The target is a MaoC-like domain-containing protein from Rhodobacterales.

Target sequence: MTRFPDTAHGPISADDMALWCDLLADDNQIHLSRDAAAAAGFGPNRVNPGPANLAYLISAMMAADPDGDVSRIDAQFLGNVVEGDTVIARDEGDHAALYRAGDDLPVVKVRR

Starting nanobody, numbered sequentially along the chain: QVQLVESGGGLVQAGGSLRLSCAVSGRTSSIFLMGWFRQAPGKEREFVAGIIWIGGSTYVADSAKGRFTISRDNAKNSVYLQMDSLKPEDTALYYCAAITLGALTGRRFRDLARYWGQGTQVTVSS

A model of the two together, with the target as the first chain:
Amino acid sequence: MTRFPDTAHGPISADDMALWCDLLADDNQIHLSRDAAAAAGFGPNRVNPGPANLAYLISAMMAADPDGDVSRIDAQFLGNVVEGDTVIARDEGDHAALYRAGDDLPVVKVRR
Amino acid sequence: QVQLVESGGGLVQAGGSLRLSCAVSGRTSSIFLMGWFRQAPGKEREFVAGIIWIGGSTYVADSAKGRFTISRDNAKNSVYLQMDSLKPEDTALYYCAAITLGALTGRRFRDLARYWGQGTQVTVSS
Repeated sequence: MTRFPDTAHGPISADDMALWCDLLADDNQIHLSRDAAAAAGFGPNRVNPGPANLAYLISAMMAADPDGDVSRIDAQFLGNVVEGDTVIARDEGDHAALYRAGDDLPVVKVRR
Repeated sequence: QVQLVESGGGLVQAGGSLRLSCAVSGRTSSIFLMGWFRQAPGKEREFVAGIIWIGGSTYVADSAKGRFTISRDNAKNSVYLQMDSLKPEDTALYYCAAITLGALTGRRFRDLARYWGQGTQVTVSS
């Protein structure tokens, strides 16, 4: 029914990543250490936890559809977000997707 | 596992202000998102304002932009909606809502749940 407008979040901070990891009980060092991220092949910046990326997308979707059934959301994690990124939630009709600003490949996709 | 109790509603003249509060209890470490929604008589429920629990990123519906502010008080486990420059069109039952993560065993990211408060009435007279 209601389409949401492009909605930006960020820049993604390392402090927020640490809080997300505490919430998720996720001690994967690629989220917490640049050296670990580089050693694992993800480049020089720390990698944002997948569920944090989902939060940015779900928030826009739920604003547009207050009565939607959150238990039926099915997410595909397609790419990485790193510290310093800004991300954009975009309504694409039959699905919604999250993009890094300036990138046309989605990093998270949720079918509606 | 999360309980939400709204307060702060009431009768106010147009142009006035109210502050709604949502006291959050139970398993607050599982909270993912919080928001305020409203439903006026004869209308569908609509989004008012939301906050992402980590980092405090907020977003506000166009109808309330510049007038309403959502905030979180970590010490009180509370979420607030400051409503300024109220209009008769803002008259509605206002609901607090929370989205929580389910069990994270095996990293199942699709186990979201939504909780609603009972609502608090806001009536704006002209």

All structures and binding effects here are model predictions, and experiments might show otherwise.

Q: Assume the starting nanobody gets glutamate in place of Ser30 (CDR1) and glycine in place of Ile52 (CDR2). Is binding predicted to drop?

A: Yes, steeply, so the start remains the running best. Ser30 has no stable contact, while Ile52 rests against the target's helical Ala55 and Tyr56. Glycine has no side chain to cover them, a plausible cost, though this design cannot be placed reliably on the target.

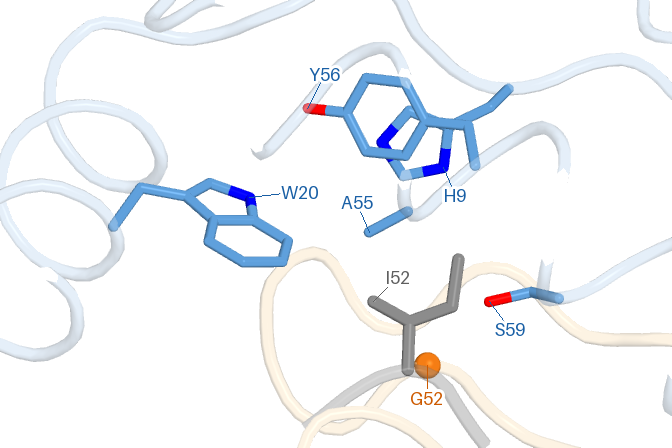
Glycine in place of Ile52 near target Ala55 and Tyr56, with the old side chain gray, the new residue orange and target residues blue. These views use one predicted model apiece and draw its polar contacts as dashes; the text follows the consensus of the predictions, so the two can differ.

Q: I can only afford designs that improve binding. Does valine in place of Ile54 (CDR2), with tyrosine in place of Leu112 (CDR3), qualify?

A: No, predicted binding falls sharply. Ile54 lies against the target's Asp16, Leu19 and Trp20, and Leu112 against its Val70. Valine shortens one hydrophobic side chain and tyrosine enlarges the other. With no dependable pose, neither can be singled out.

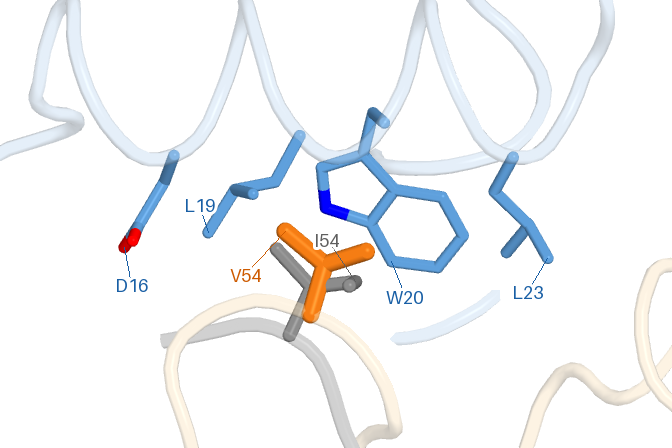
Valine in place of Ile54, beside target Asp16, Leu19, Trp20 and Leu23.

Q: With tryptophan in place of Phe109 and serine in place of Arg114, both in CDR3, does the nanobody retain less affinity than the running best?

A: Yes, it is predicted to retain far less. Phe109 sits against the target's Pro51 and Phe77, where tryptophan may be too large. Arg114 touches target Val70 and hydrogen-bonds to the backbone of Pro66, probably beyond serine's reach. The new pose is uncertain.

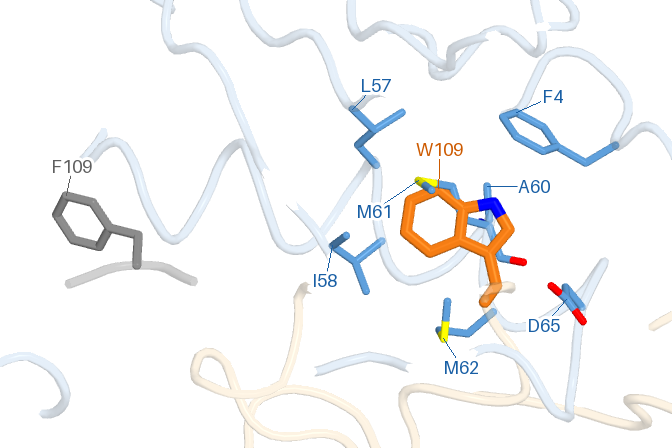
Tryptophan in place of Phe109, overlaid on the earlier pose, with target Leu57, Ile58, Met61 and Met62.

Q: Is this CDR3 design a gain, a loss or neutral: tyrosine in place of Leu104, lysine in place of Arg107 and histidine in place of Leu112?

A: A large predicted loss, without a trustworthy pose. Arg107 has no steady partner, but Leu104 meets the target's Leu24 and Leu112 its Val70. More polar rings may suit these greasy neighbours less well than leucine does.

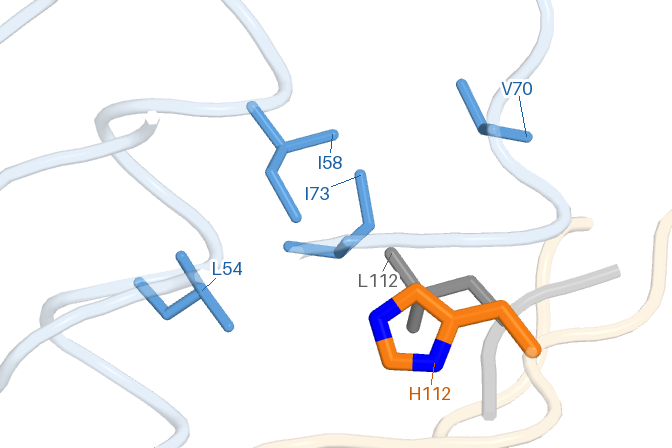
Histidine in place of Leu112, among target Leu54, Ile58, Val70 and Ile73.

Q: Suppose we put arginine in place of Ser29 and alanine in place of Leu33 in CDR1, plus asparagine in place of Arg114. Is binding expected to weaken?

A: Yes, greatly, and no clear pose emerges. Ser29 only grazes the target's Leu23. Alanine would give up much of Leu33's contact with target Ile58 and Ser59, and asparagine may be too short for Arg114's backbone hydrogen bond.

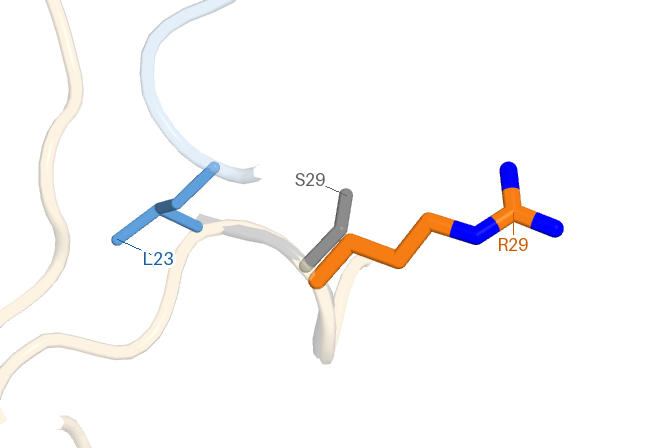
Arginine in place of Ser29, overlaid on the earlier pose near target Leu23.

Q: My budget covers only improvements. Does leucine in place of Gly55 (CDR2), with aspartate in place of Leu112, make the cut?

A: It does not; computed binding is much weaker. Gly55 just brushes the target's Asp16, and there may be little room for leucine. Aspartate would bring a charge against nonpolar target Val70. Both are conjectures, since the pose is unresolved.

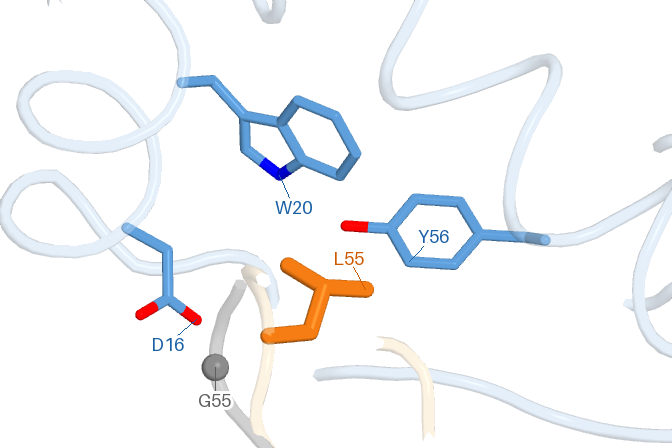
Leucine in place of Gly55, overlaid on the earlier pose near target Asp16, Trp20 and Tyr56.

Q: Does a design with serine in place of Ile52, leucine in place of Ile54 and serine in place of Arg110 (CDR3) hold less affinity than the running best?

A: Yes, far less is predicted, with no reliable pose. Serine at 110 cannot keep arginine's salt bridge to the target's strand residue Asp74. Serine at 52 offers little surface to target Ala55 and Tyr56, while leucine alters the shape presented to Leu19 and Trp20.

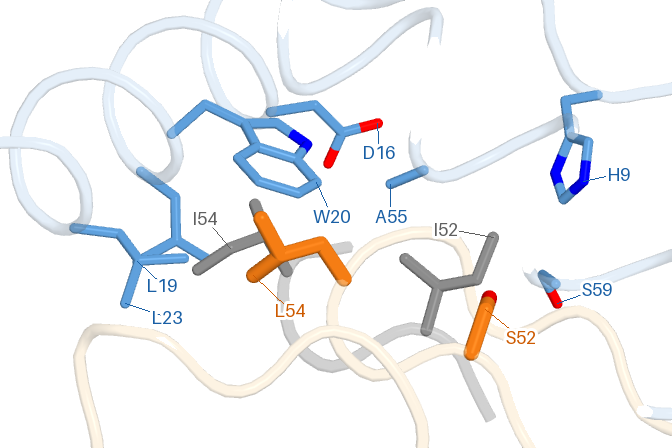
Leucine in place of Ile54 and serine in place of Ile52, near target Leu19, Trp20 and Ala55.

Q: Gain, loss or neutral: methionine in place of Ser57 (CDR2) and tyrosine in place of Phe109?

A: A predicted loss, though milder than the earlier ones. Methionine lacks the hydroxyl with which Ser57 can hydrogen-bond to the target's His9, and tyrosine adds one beside nonpolar target Pro51 and Phe77. Either might hurt, but the pose is too doubtful to tell.

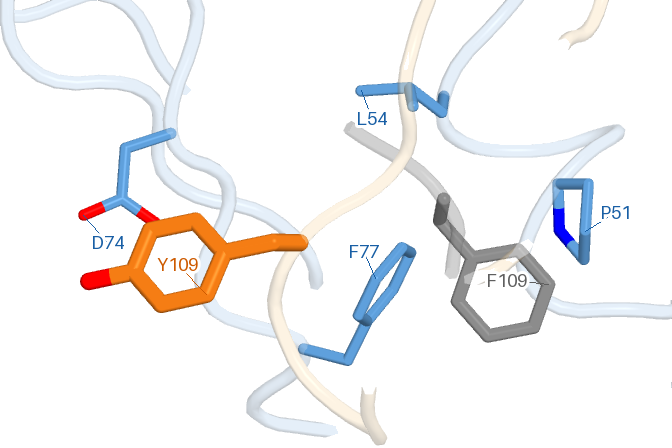
Tyrosine in place of Phe109, overlaid on the earlier pose near target Pro51, Leu54 and Phe77.

Q: Assume histidine in place of Arg110 and tryptophan in place of Ala113 (CDR3). Is binding predicted to fall?

A: Yes, a long way. Histidine is short and mostly uncharged, a poor substitute in the salt bridge to target Asp74. Ala113 scarcely reaches the target's Val70, and tryptophan could crowd that loop. No firm pose is available to check this.

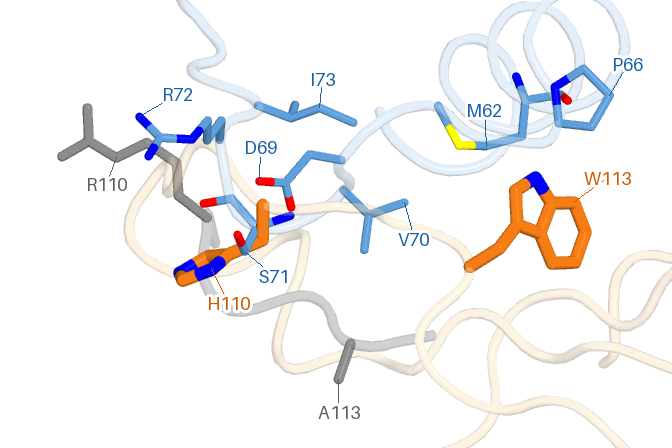
Histidine in place of Arg110 and tryptophan in place of Ala113, overlaid on the earlier pose near target Val70, Ser71 and Ile73.

Q: If I pay only for better binding, does serine in place of Ile54, with valine in place of Ala113, qualify?

A: No, modelled binding drops heavily and the pose is unsettled. Serine puts a polar group where isoleucine covers the target's Leu19 and Trp20, which may be unwelcome. Valine adds bulk near target Val70. The start is still the running best.

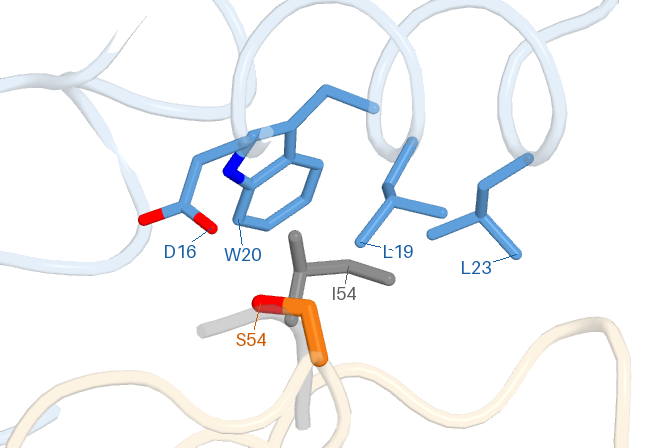
Serine in place of Ile54, overlaid on the earlier pose beside target Leu19 and Trp20.

Q: With histidine in place of Tyr59 (CDR2) and isoleucine in place of Phe109, is less affinity retained than in the running best?

A: No, more is predicted, and both edits enter the new running best. Tyr59 hardly meets the target's Ala63, whereas histidine lies against target Thr7 and His9 and hydrogen-bonds to target Ser59. Its compact polar ring seems suited to these polar neighbours. Ile109 keeps target Pro51 but loses Phe77. The pose also shifts, with binder Phe32 trading target Pro51 and Leu54 for Ile58, so the credit cannot be assigned to one edit.

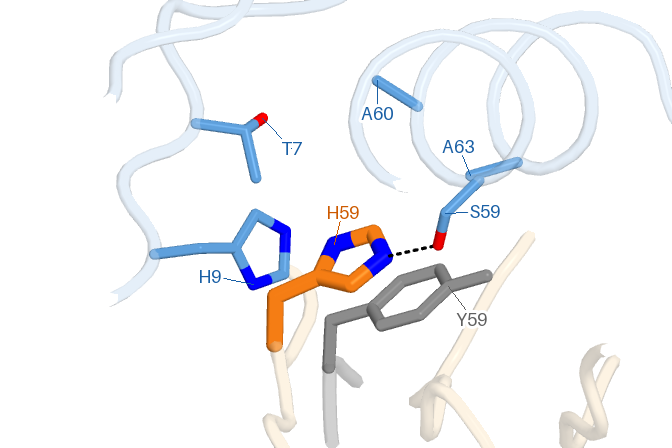
Histidine in place of Tyr59, with target Thr7, His9 and Ser59.

Q: How would you label isoleucine in place of Leu101 (CDR3) with glutamine in place of Arg107: gain, loss or neutral?

A: About neutral in the prediction, so neither edit is kept. Isoleucine loses Leu101's contact with the target's Leu23. In the running best, Arg107 forms salt bridges with target Asp26 and Asp27; glutamine rests on Phe77 instead. Those bridges may be worth little, or the new contact may compensate.

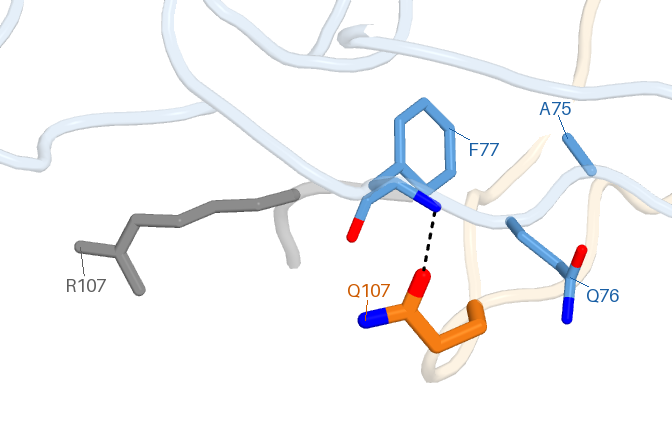
Glutamine in place of Arg107 near target Gln76 and Phe77, with the old binder overlaid on the new pose.

Q: Suppose we introduce methionine in place of Phe32 (CDR1), alanine in place of Ile54 and phenylalanine in place of Ile109. Is binding predicted to drop?

A: Yes, and the edits are discarded. Phe32 spans the target's Trp20, Ala55 and Ile58, but methionine reaches only Ala55, perhaps for want of a broad ring. Ala54 keeps target Leu19 and Trp20 but loses Leu23. The restored Phe109 adds target Leu54 to Pro51, yet the pose shifts and binder His59 loses its hydrogen bond.

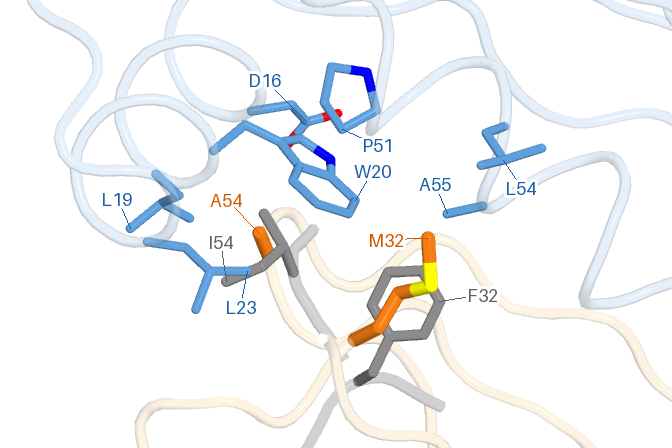
Methionine in place of Phe32 and alanine in place of Ile54, near target Leu19, Trp20 and Ala55.

Q: I can fund only stronger binders. Does alanine in place of Leu33, with tyrosine in place of both Ile109 and Arg114, qualify?

A: No, predicted binding is far weaker, with no credible pose. Alanine strips back the contact with target Ile58 and Ser59, and tyrosine brings a large polar ring toward Pro51. Replacing Arg114 also removes the side chain that now hydrogen-bonds to the target backbone at Pro66 and Gly68.

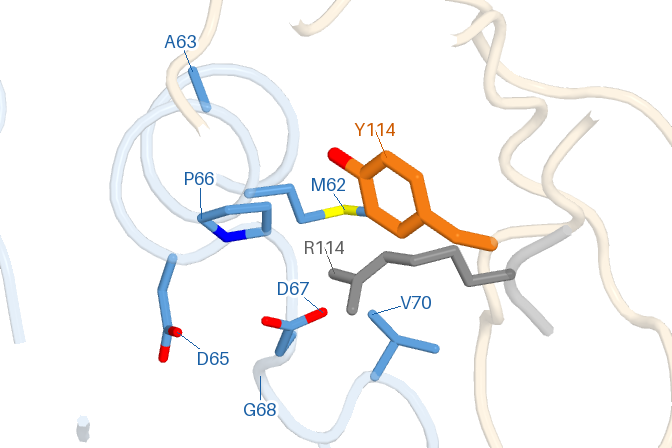
Tyrosine in place of Arg114, overlaid on the earlier pose near target Pro66, Asp67 and Gly68.

Q: Does a design with glutamate in place of Leu33, alanine in place of Ile54 and tyrosine in place of Arg114 retain less affinity than the running best?

A: No, it is predicted to hold more, and all three edits are carried forward. Glu33 exchanges leucine's packing for a hydrogen bond to the target's Ser59. Tyr114 gives up the backbone hydrogen bonds and lies against target Met62 and Pro66, good partners for a ring. Ala54 still touches target Leu19 and Trp20, while binder Ile52 moves onto Trp20. Ala54 and Tyr114 each appeared in a losing design, so a combination's result need not apply to every edit in it.

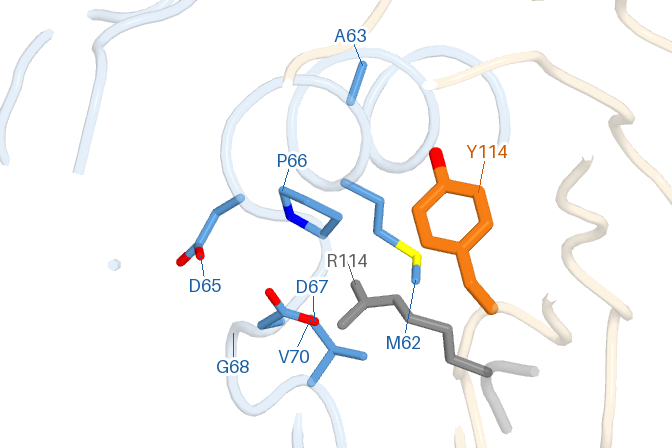
Tyrosine in place of Arg114, beside target Met62 and Pro66.

Q: Is threonine in place of Glu33, with tyrosine in place of Ala54, a gain, a loss or neutral?

A: A large predicted loss, in a different pose. Thr33 leaves the target's Ser59 for Leu23, hydrogen-bonding to its backbone, and Tyr54 leaves Leu19 and Trp20 for Val70. Threonine may be too short for the old bond, or tyrosine too bulky for the old site.

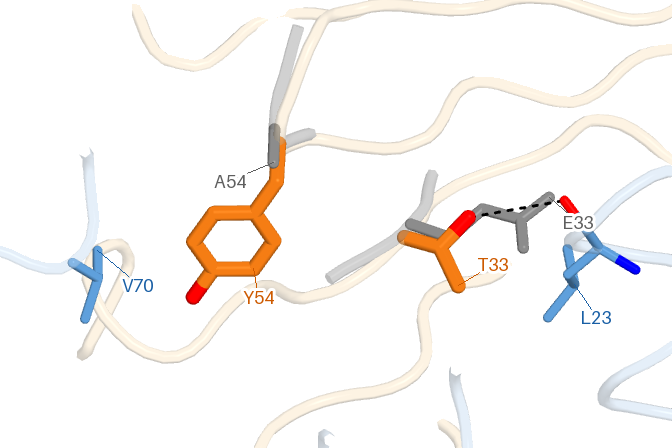
Tyrosine in place of Ala54 and threonine in place of Glu33, with target Leu23 and Val70 and the old binder overlaid on the new pose.

Q: Assume leucine in place of Phe32 and tyrosine in place of Leu112. Is binding expected to decline?

A: Yes, sharply. Leu32 keeps only the target's Trp20, losing Ala55 and Ile58. Leu112 nestles among target Ile58, Val70 and Ile73; tyrosine swaps Val70 for Leu54. The pose shifts, possibly to accommodate that ring, and binder His59 loses both its contact with target His9 and its hydrogen bond.

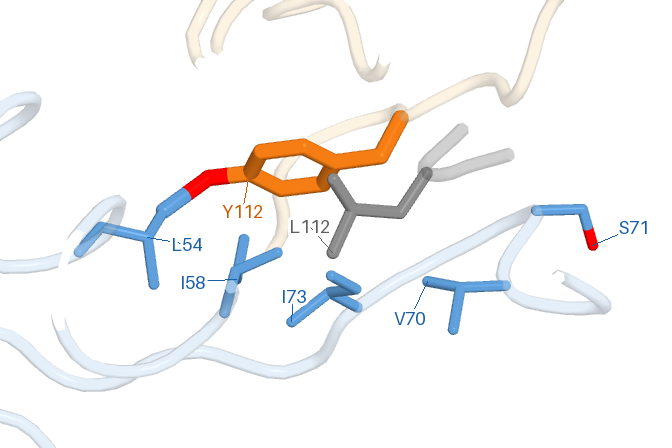
Tyrosine in place of Leu112 among target Leu54, Ile58, Val70 and Ile73, with the old binder overlaid on the new pose.

Q: With money only for improvements, should I order proline in place of Ala54 with phenylalanine in place of Tyr114?

A: Yes, predicted binding rises, and both edits are kept. Pro54 touches the target's Leu19 and Trp20 and regains Leu23; its compact nonpolar ring may also stiffen CDR2. Phe114 keeps target Met62 and Pro66, suggesting that tyrosine's hydroxyl is unnecessary. The two contributions are not separated.

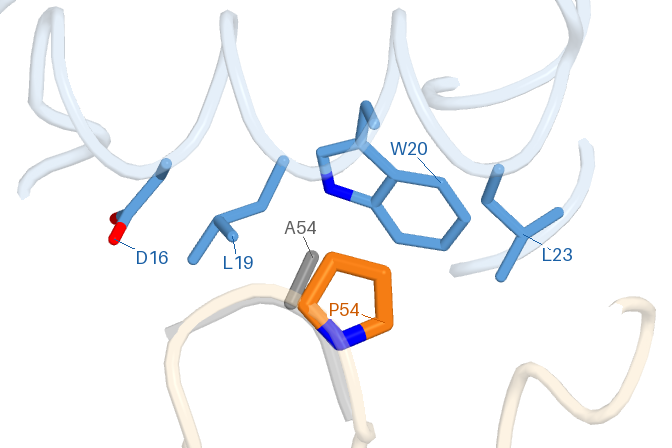
Proline in place of Ala54, beside target Leu19, Trp20 and Leu23.

This last design is the overall best, with a confidently modelled interface and far better predicted binding than the start. It carries Glu33, Pro54, His59, Ile109 and Phe114.

Final sequence: QVQLVESGGGLVQAGGSLRLSCAVSGRTSSIFEMGWFRQAPGKEREFVAGIIWPGGSTHVADSAKGRFTISRDNAKNSVYLQMDSLKPEDTALYYCAAITLGALTGRRIRDLAFYWGQGTQVTVSS

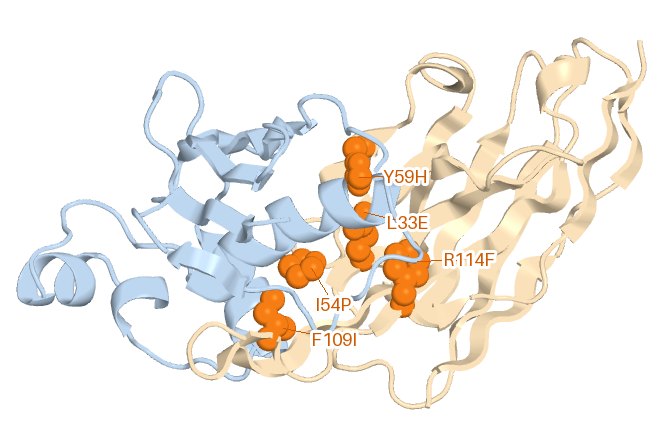
The final complex, with the target pale blue, the binder pale orange and side chains that differ from the start as orange spheres.

The predictions favor close hydrophobic packing on the target's helices and neighbouring loop. Binder position 32 suits a phenylalanine spanning target Trp20, Ala55 and Ile58. Isoleucine at 52 and a compact nonpolar residue at 54 cover more of the Trp20 patch. Aliphatic side chains at 109 and 112 meet target Leu54, Ile58 and Val70, and an aromatic ring at 114 covers Met62 and Pro66, with framework Phe37, Phe47 and Trp116 supporting it around Ala63 and Pro66.

The favored polar contacts are binder Glu33 and His59 hydrogen-bonding to target Ser59, and binder Ser57 to target His9. Binder Arg107 ends up paired with target Asp74, though its salt bridges appear less decisive.

The predictions disfavor designs that replace Phe32, shrink Ile52, or put alanine or threonine at 33, serine or tyrosine at 54, tryptophan or tyrosine at 109, or a polar ring or charge at 112. Every edit comes with others, so these are tendencies rather than isolated effects.